The binder covers a largely hydrophobic patch on an HTH LytTR-type domain-containing protein from Allomuricauda, where an exposed strand edge lies beside short helices and loops. Structures and binding outcomes are all computational predictions, with no experimental measurement behind them.

Target sequence: MTANNNIIVIPEGNRRHFFKSNEIDWIQADKYYVNVYSKKGRTLLRITLKKLMEILPSNFIRTNRSTLVNVNSIRMITKNKVNSTITLNNDMEISISNNYCKDLEELLFV

Starting design, a 76-residue minibinder: HHILPFNPLFIRALNILLEARRLARNVRRAGGLTPDLRRELRRIRRMTEDDAANPDNDDDTKRSIAATFRILDALE

The two are predicted to dock like this:
């Protein structure tokens, strides 16, 4: 692990937003913004998903083109014939898109 | 209809696998194993060996650990 893995610093213009690494549960991009869902609640940030993926530690996985999930917040994954669903520790359910299902299967069900 | 519960041993193994995947991307970008990347590879291998020694690993955890070893072996 690298130094300062406990703190995630997300830039937004001339501001810096600080999160503990285990505080963020999942992230959803919407147009020009991302919603960061954490223990603080929902934080709306003007940053690209691409830039955010460069900043986030490796435990964030992409479940579709607009969604990242912290694997440490996952309670279970249910695979069915059509789709797979991630259930988080807070009981939020996130669907995995077909395009990402194969990549996640190779990661999770090797 | 598979359910994959995220128990603590599987979560730890999965986190290490994700670090190994990032290491592989970094090695590719660098064009090889720099001294810093080789140190990181050794660190990840030691953690993976420690996880592999746990007799309580279920099948999902064992598969995750094996995937990590495959990545590390391919880089050396």
């Amino acid at each position: 692990m690298t130094a300062n893995n406990n703190i995630i610093v997300i830039p937004e213009g001339n501001r810096r937003h600080f999160f503990k690494s285990n505080e963020i549960d999942w992230i959803q991009a919407d147009k020009y913004y991302v919603n960061v869902y954490s223990k603080k609640g929902r934080t709306l940030l003007r940053i690209t998903l691409k830039k955010l993926m460069e900043i986030l530690p490796s435990n964030f996985i992409r479940t579709n083109r607009s969604t990242l999930v912290n694997v440490n917040s996952i309670r279970m994954i249910t695979k069915n014939k059509v789709n797979s669903t991630i259930t988080l520790n807070n009981d939020m359910e996130i669907s995995i898109s077909n395009n990402y299902c194969k990549d996640l299967e190779e990661l999770l069900f090797v | 209809h598979h359910i994959l519960p995220f128990n603590p041993l599987f979560i730890r193994a999965l986190n290490i696998l994700l670090e190994a995947r990032r290491l592989a991307r970094n090695v590719r970008r660098a064009g090889g194993l720099t001294p810093d990347l080789r140190r990181e590879l050794r660190r990840i291998r030691r953690m993976t060996e420690d996880d592999a020694a746990n007799p309580d690993n279920d099948d999902d955890t064992k598969r995750s650990i094996a995937a990590t070893f495959r990545i590390l072996d391919a880089l050396e």

Binder H2, L4 and F6 make backbone hydrogen bonds to target K79, I77 and R75, respectively. On the binder's first helix, L14, L17, L18 and R21 gather around target L107, while N15 bonds to target N72 and R22 to the backbone of target L56. From the third helix, R63 rests against target V110. This design is the initial running best.

The binder with E19L is predicted to bind about as avidly as the running best, and the mutation is not kept. Glutamate and leucine both only graze target S58, which suggests a peripheral position, although neighbouring R22 loses its hydrogen bond.

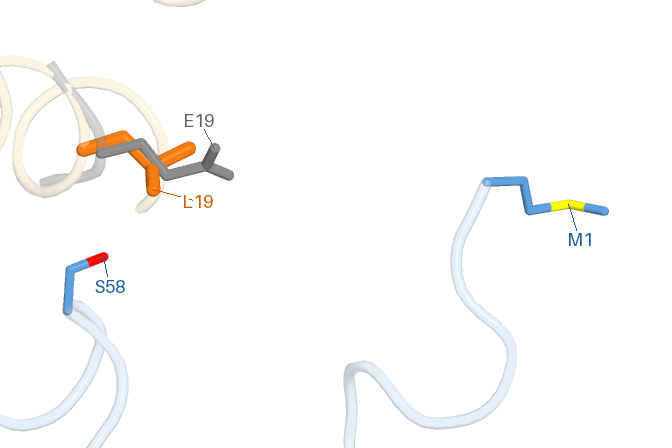
E19L near target M1 and S58, with the old side chain gray, the new one orange and target residues blue. Throughout, dashed lines are the polar contacts of just the one model drawn; the description keeps to bonds found in a majority of the models.

For R22E+R63Y, the prediction is a large setback. No reliable complex emerges. Reversing the charge beside target L56, P57 and S58 could be responsible, as could an aromatic ring beside target V110.

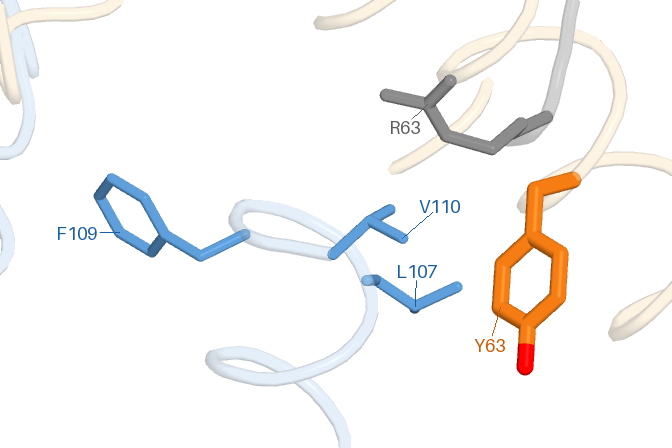
R63Y with target L107, F109 and V110.

Introducing H2N+L18A is expected to lower binding. N2 keeps the backbone bond to target K79, but the binder shifts, and A18 meets target D103 and L104 instead of leucine's partners S58, N59, I61, V71 and L107. Binder F6 also loses its backbone bond. Alanine may be too small to anchor the helix, though the two mutations are not separated.

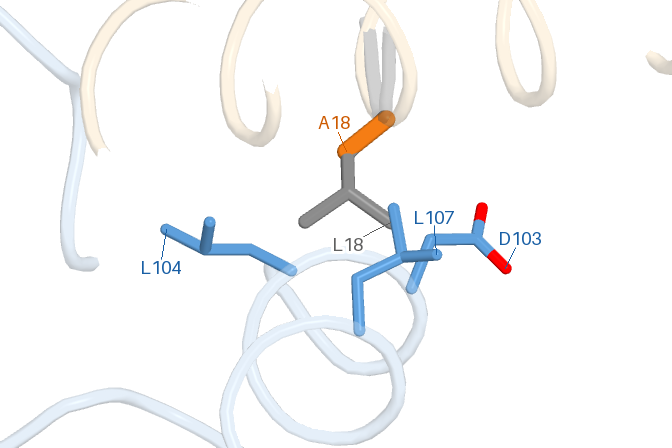
L18A with target D103, L104 and L107, the old binder superposed on the new pose.

The P5S+I11D variant's affinity is estimated to be far below that of the running best. The binder docks differently: position 5 moves from the fringe of target R75 and M76 toward K79, N80 and K81, and position 11 leaves target N72 for K79. Losing proline's rigidity or charging a hydrophobic helix position might each unsettle the original arrangement.

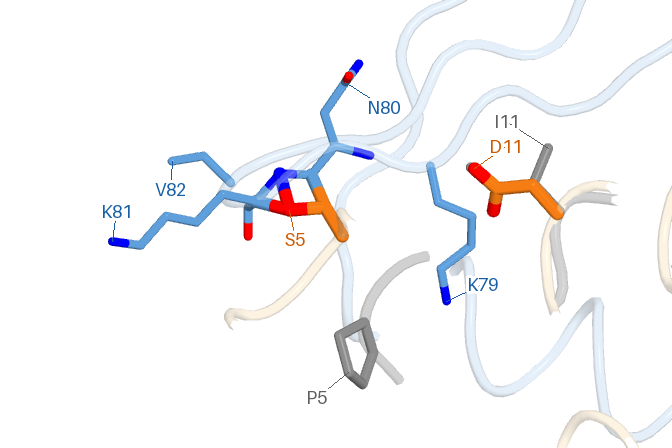
P5S+I11D with target K79, N80, K81 and V82, the old binder superposed on the new pose.

Benchmarked against the running best, F10W+L14F ranks much lower for predicted binding. Its placement on the target is uncertain. Binder F10 lies at the edge of target L108 and L14 against V71, L107 and L108, so enlarging both may overcrowd this surface.

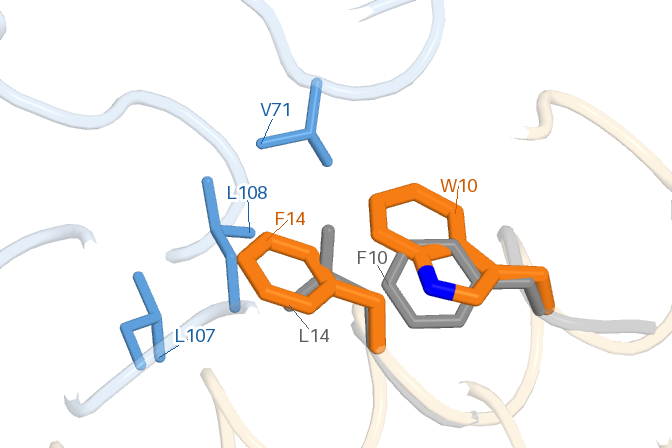
F10W+L14F with target V71, L107 and L108, the variant superposed on the earlier pose.

In comparison to the running best, the binder carrying L18I shows a loss of predicted affinity. It adopts another pose, with I18 against target I74, R75, I77 and L108. Isoleucine matches leucine in size but branches nearer the backbone, so the original site around target I61 and V71 appears to select for shape as well as bulk.

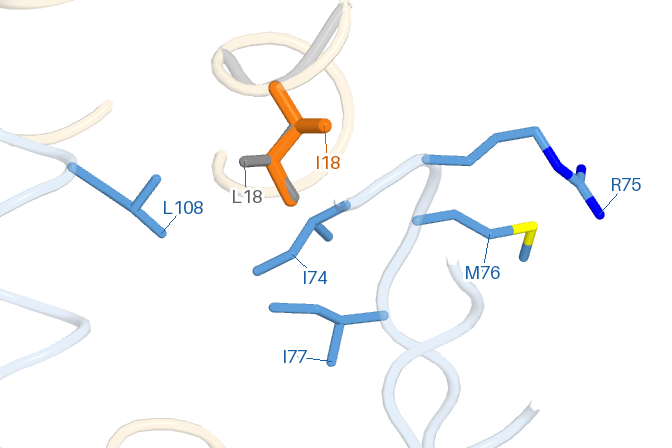
L18I with target I74, R75, M76, I77 and L108, the old binder superposed on the new pose.

The binder with F10W+R43K is expected to bind far less avidly than the running best. Tryptophan presses more closely on target L108 than phenylalanine does, K43 brushes target T2 where arginine has no steady partner, and new hydrogen bonds reach target N80 and S58. These contacts do not explain the loss.

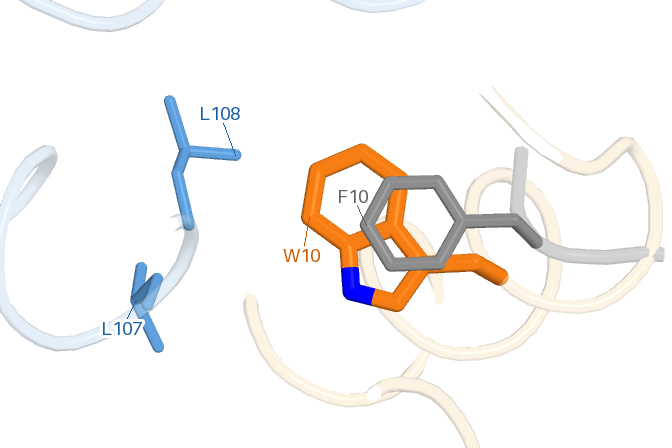
F10W with target L107 and L108.

For E19Q+R63W, the computed result is a severe setback. The complex cannot be modelled with confidence. Since position 19 tolerates leucine, suspicion falls on the bulky tryptophan beside target V110, but it is not tested alone.

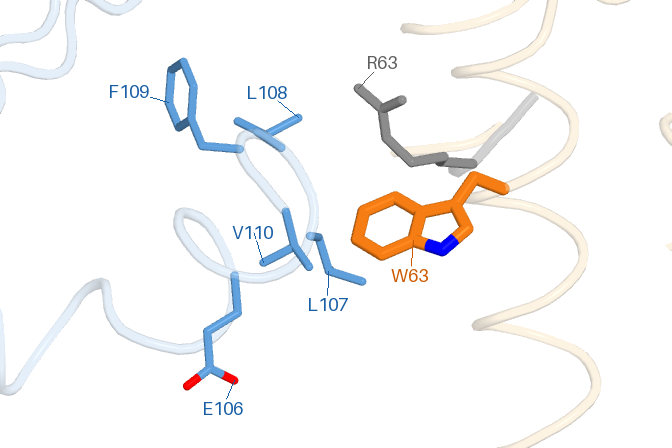
R63W with target E106, L107, L108, F109 and V110.

Introducing I3V+N15E is predicted to lower binding sharply. No dependable pose is found. Valine offers less surface to target M76, and glutamate, longer and charged, cannot donate a hydrogen bond to target N72 as asparagine can; either may matter.

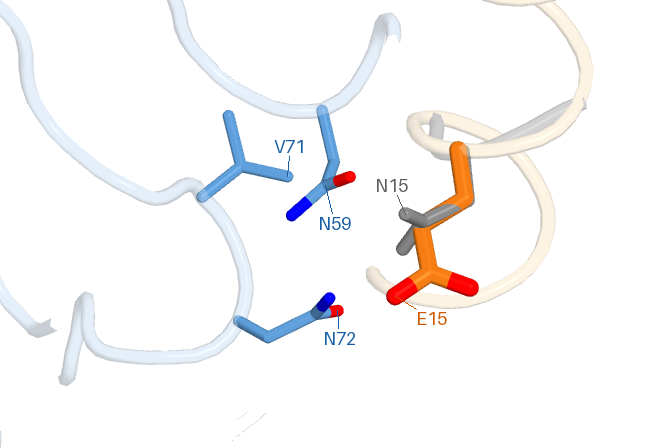
N15E with target N59, V71 and N72, the variant superposed on the earlier pose.

The R22E variant's affinity is estimated to be much lower than that of the running best. Again the binder has no convincing placement, so this mutation suffices to account for the earlier R22E+R63Y result. Arginine lies along target P57 and S58 and donates a hydrogen bond to the backbone of L56, a role that the shorter, acidic glutamate presumably cannot fill.

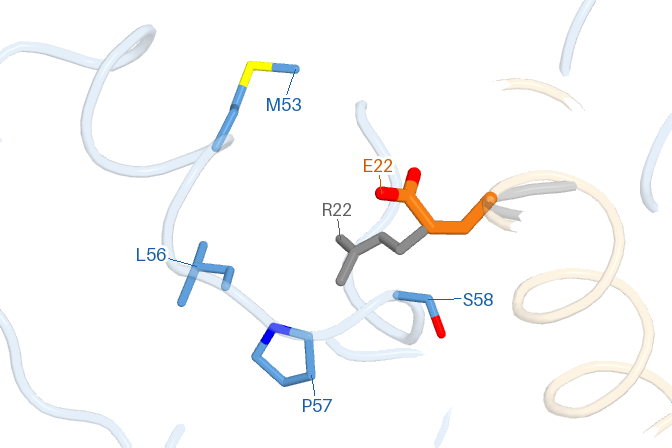
R22E with target M53, L56, P57 and S58, the variant superposed on the earlier pose.

Set against the running best, N15Q+E19A ranks far lower for predicted binding. The binding mode is unresolved. Glutamine keeps the amide but extends it by one carbon, possibly spoiling the bond to target N72, although a contribution from alanine near target S58 cannot be excluded.

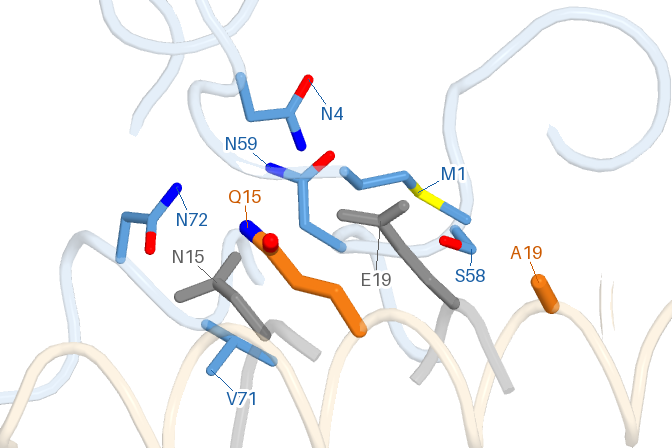
N15Q+E19A with target M1, N4, S58, N59, V71 and N72.

Compared with the running best, the binder carrying R21Y+R70Y shows a large loss of computed affinity. It yields no trustworthy complex. A rigid ring may fit against target L107 less readily than the flexible R21, while R70 has no steady target contact and could act through the binder's own fold.

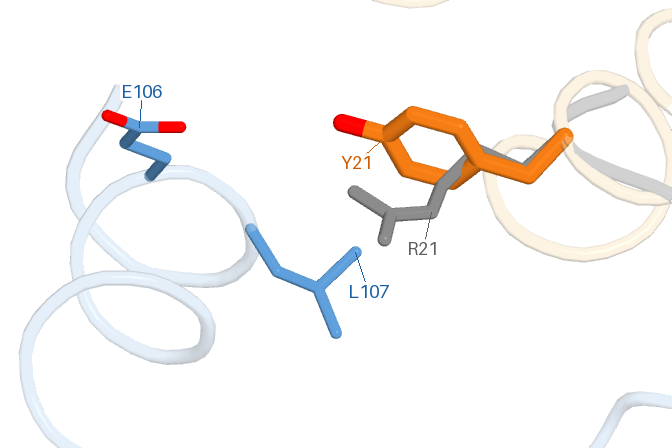
R21Y with target E106 and L107, the variant superposed on the earlier pose.

The binder with F6M+R63H should, by prediction, bind about as avidly as the running best, which stays unchanged. Methionine keeps the backbone bond to target R75 and the packing on I74, while binder L4 takes up the contact with target I77. Histidine still reaches target V110, so both replacements seem adequate substitutes.

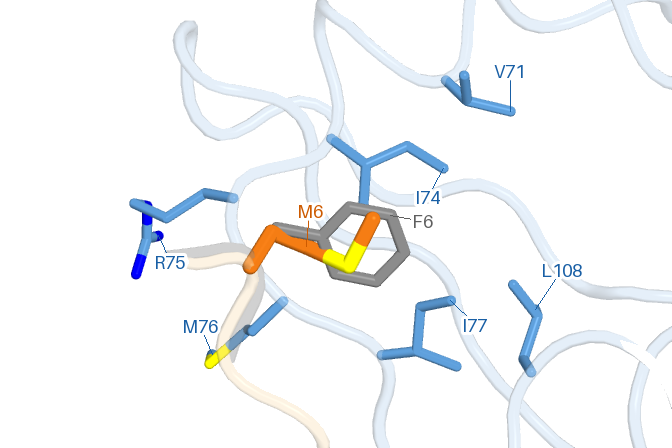
F6M with target V71, I74, R75, M76, I77 and L108.

For L14I+L17F, the prediction is an improvement, and this candidate becomes the running best. I14 gives up target L108 but keeps V71 and L107, while F17 extends from target L107 to L104. Binder R63 also gains a hydrogen bond to the target L107 backbone. The pair plausibly fits this leucine-rich helix better, though neither mutation can be credited alone.

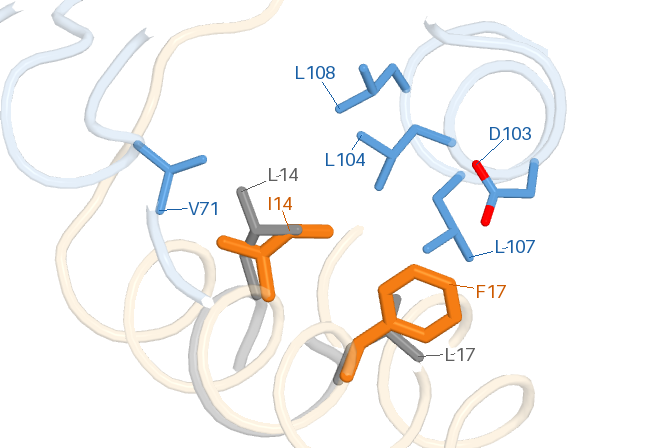
L14I+L17F with target V71, D103, L104, L107 and L108.

Introducing F6A is expected to lower binding greatly. The backbone bond to target R75 survives, but the ring's contacts with target I77 and L108 disappear, as does binder R63's new bond. Given the tolerance of methionine, the site seems to need a sizeable hydrophobic side chain, aromatic or not.

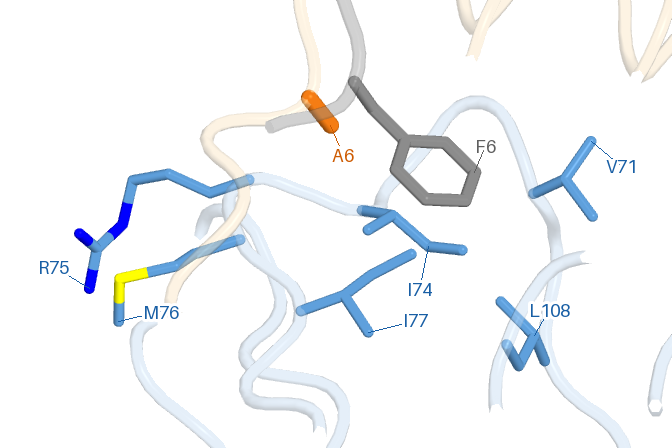
F6A with target V71, I74, R75, M76, I77 and L108.

The H1R+F17A variant's affinity is estimated to fall far below that of the running best. R1 settles on target T78, where histidine only skims K79 and N80. A17 loses target L104 and L107, and nearby binder side chains rearrange. The vacated hydrophobic space is a likely cause, but arginine's effect is not isolated.

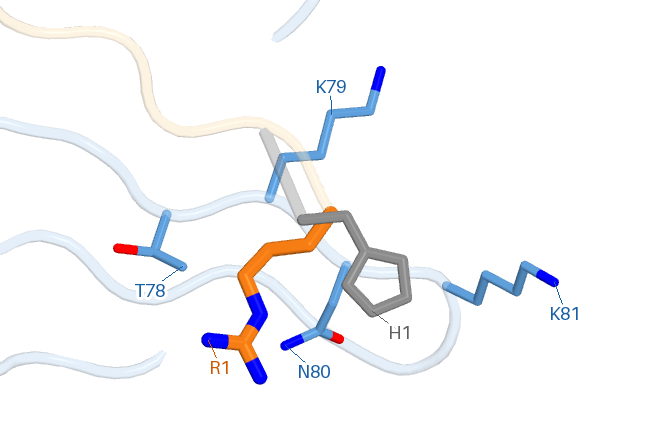
H1R with target T78, K79, N80 and K81.

Benchmarked against the running best, L4I ranks higher for predicted binding and is carried forward. The backbone bond to target I77 persists as the side chain trades target L108 for K79. Binder H2 and F6 add packing on target K79 and M76, and R21 bonds to the target K102 backbone, although F10 and F17 each lose a contact. Isoleucine's preference for strand conformations may steady the pairing.

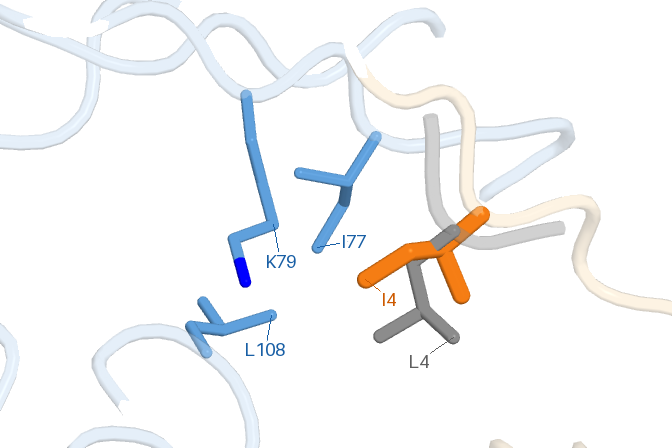
L4I with target I77, K79 and L108.

In comparison to the running best, the binder carrying H1Q+A67L shows a gain in predicted affinity, and both mutations are kept. Position 1 moves from target N80 to T78, and leucine reaches target L107 in addition to the E106 that alanine touches. Binder R63 bonds to the target E106 backbone, while I14 and S64 each shed a contact. Fuller coverage of the target helix may help, but the two effects are inseparable here.

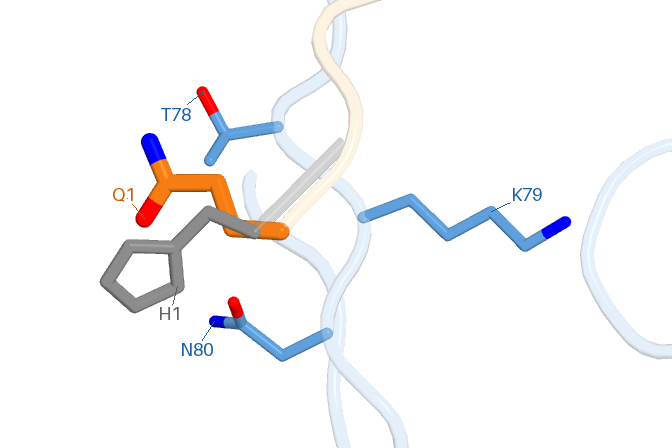
H1Q with target T78, K79 and N80.

This last candidate is the overall best, combining H1Q+L4I+L14I+L17F+A67L. Its interface is confidently modelled, and its predicted binding far exceeds that of the start.

Final design: QHIIPFNPLFIRAINIFLEARRLARNVRRAGGLTPDLRRELRRIRRMTEDDAANPDNDDDTKRSIALTFRILDALE

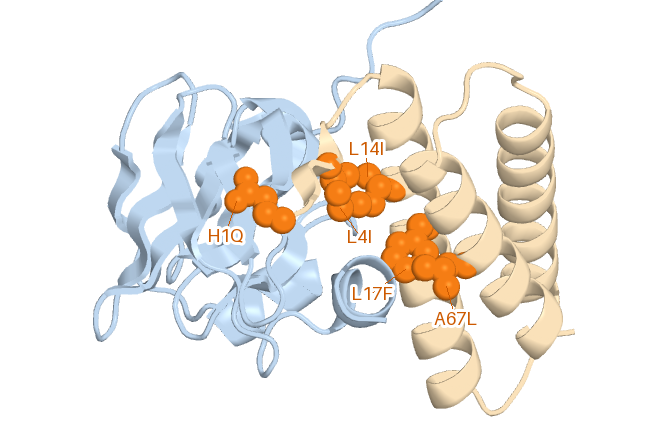
The final complex, with the target pale blue, the binder pale orange and side chains that differ from the start as orange spheres.

The predictions favor a binder that pairs with the target strand through the backbone of positions 2, 4 and 6, with isoleucine at 4 and a large hydrophobic residue at 6. Target L104 and L107 are best covered by nonpolar side chains, here F10, I14 and L67, while L18 fits against target I61 and V71. F17 belongs to a favored pair, although it has no clear target contact in the final model. Around this core, the models favor N15 for target N72 and arginines at 22 and 63 for the target backbone, with histidine also tolerated at 63; binder R21 and R25 form salt bridges with target D103.

The clearest things to avoid are alanine at 6, isoleucine at 18 and glutamate at 22. On the weaker evidence of paired mutations, the predictions also disfavor alanine at 17 or 18, longer side chains at 15, and bulkier aromatics at 10, 14, 21 or 63.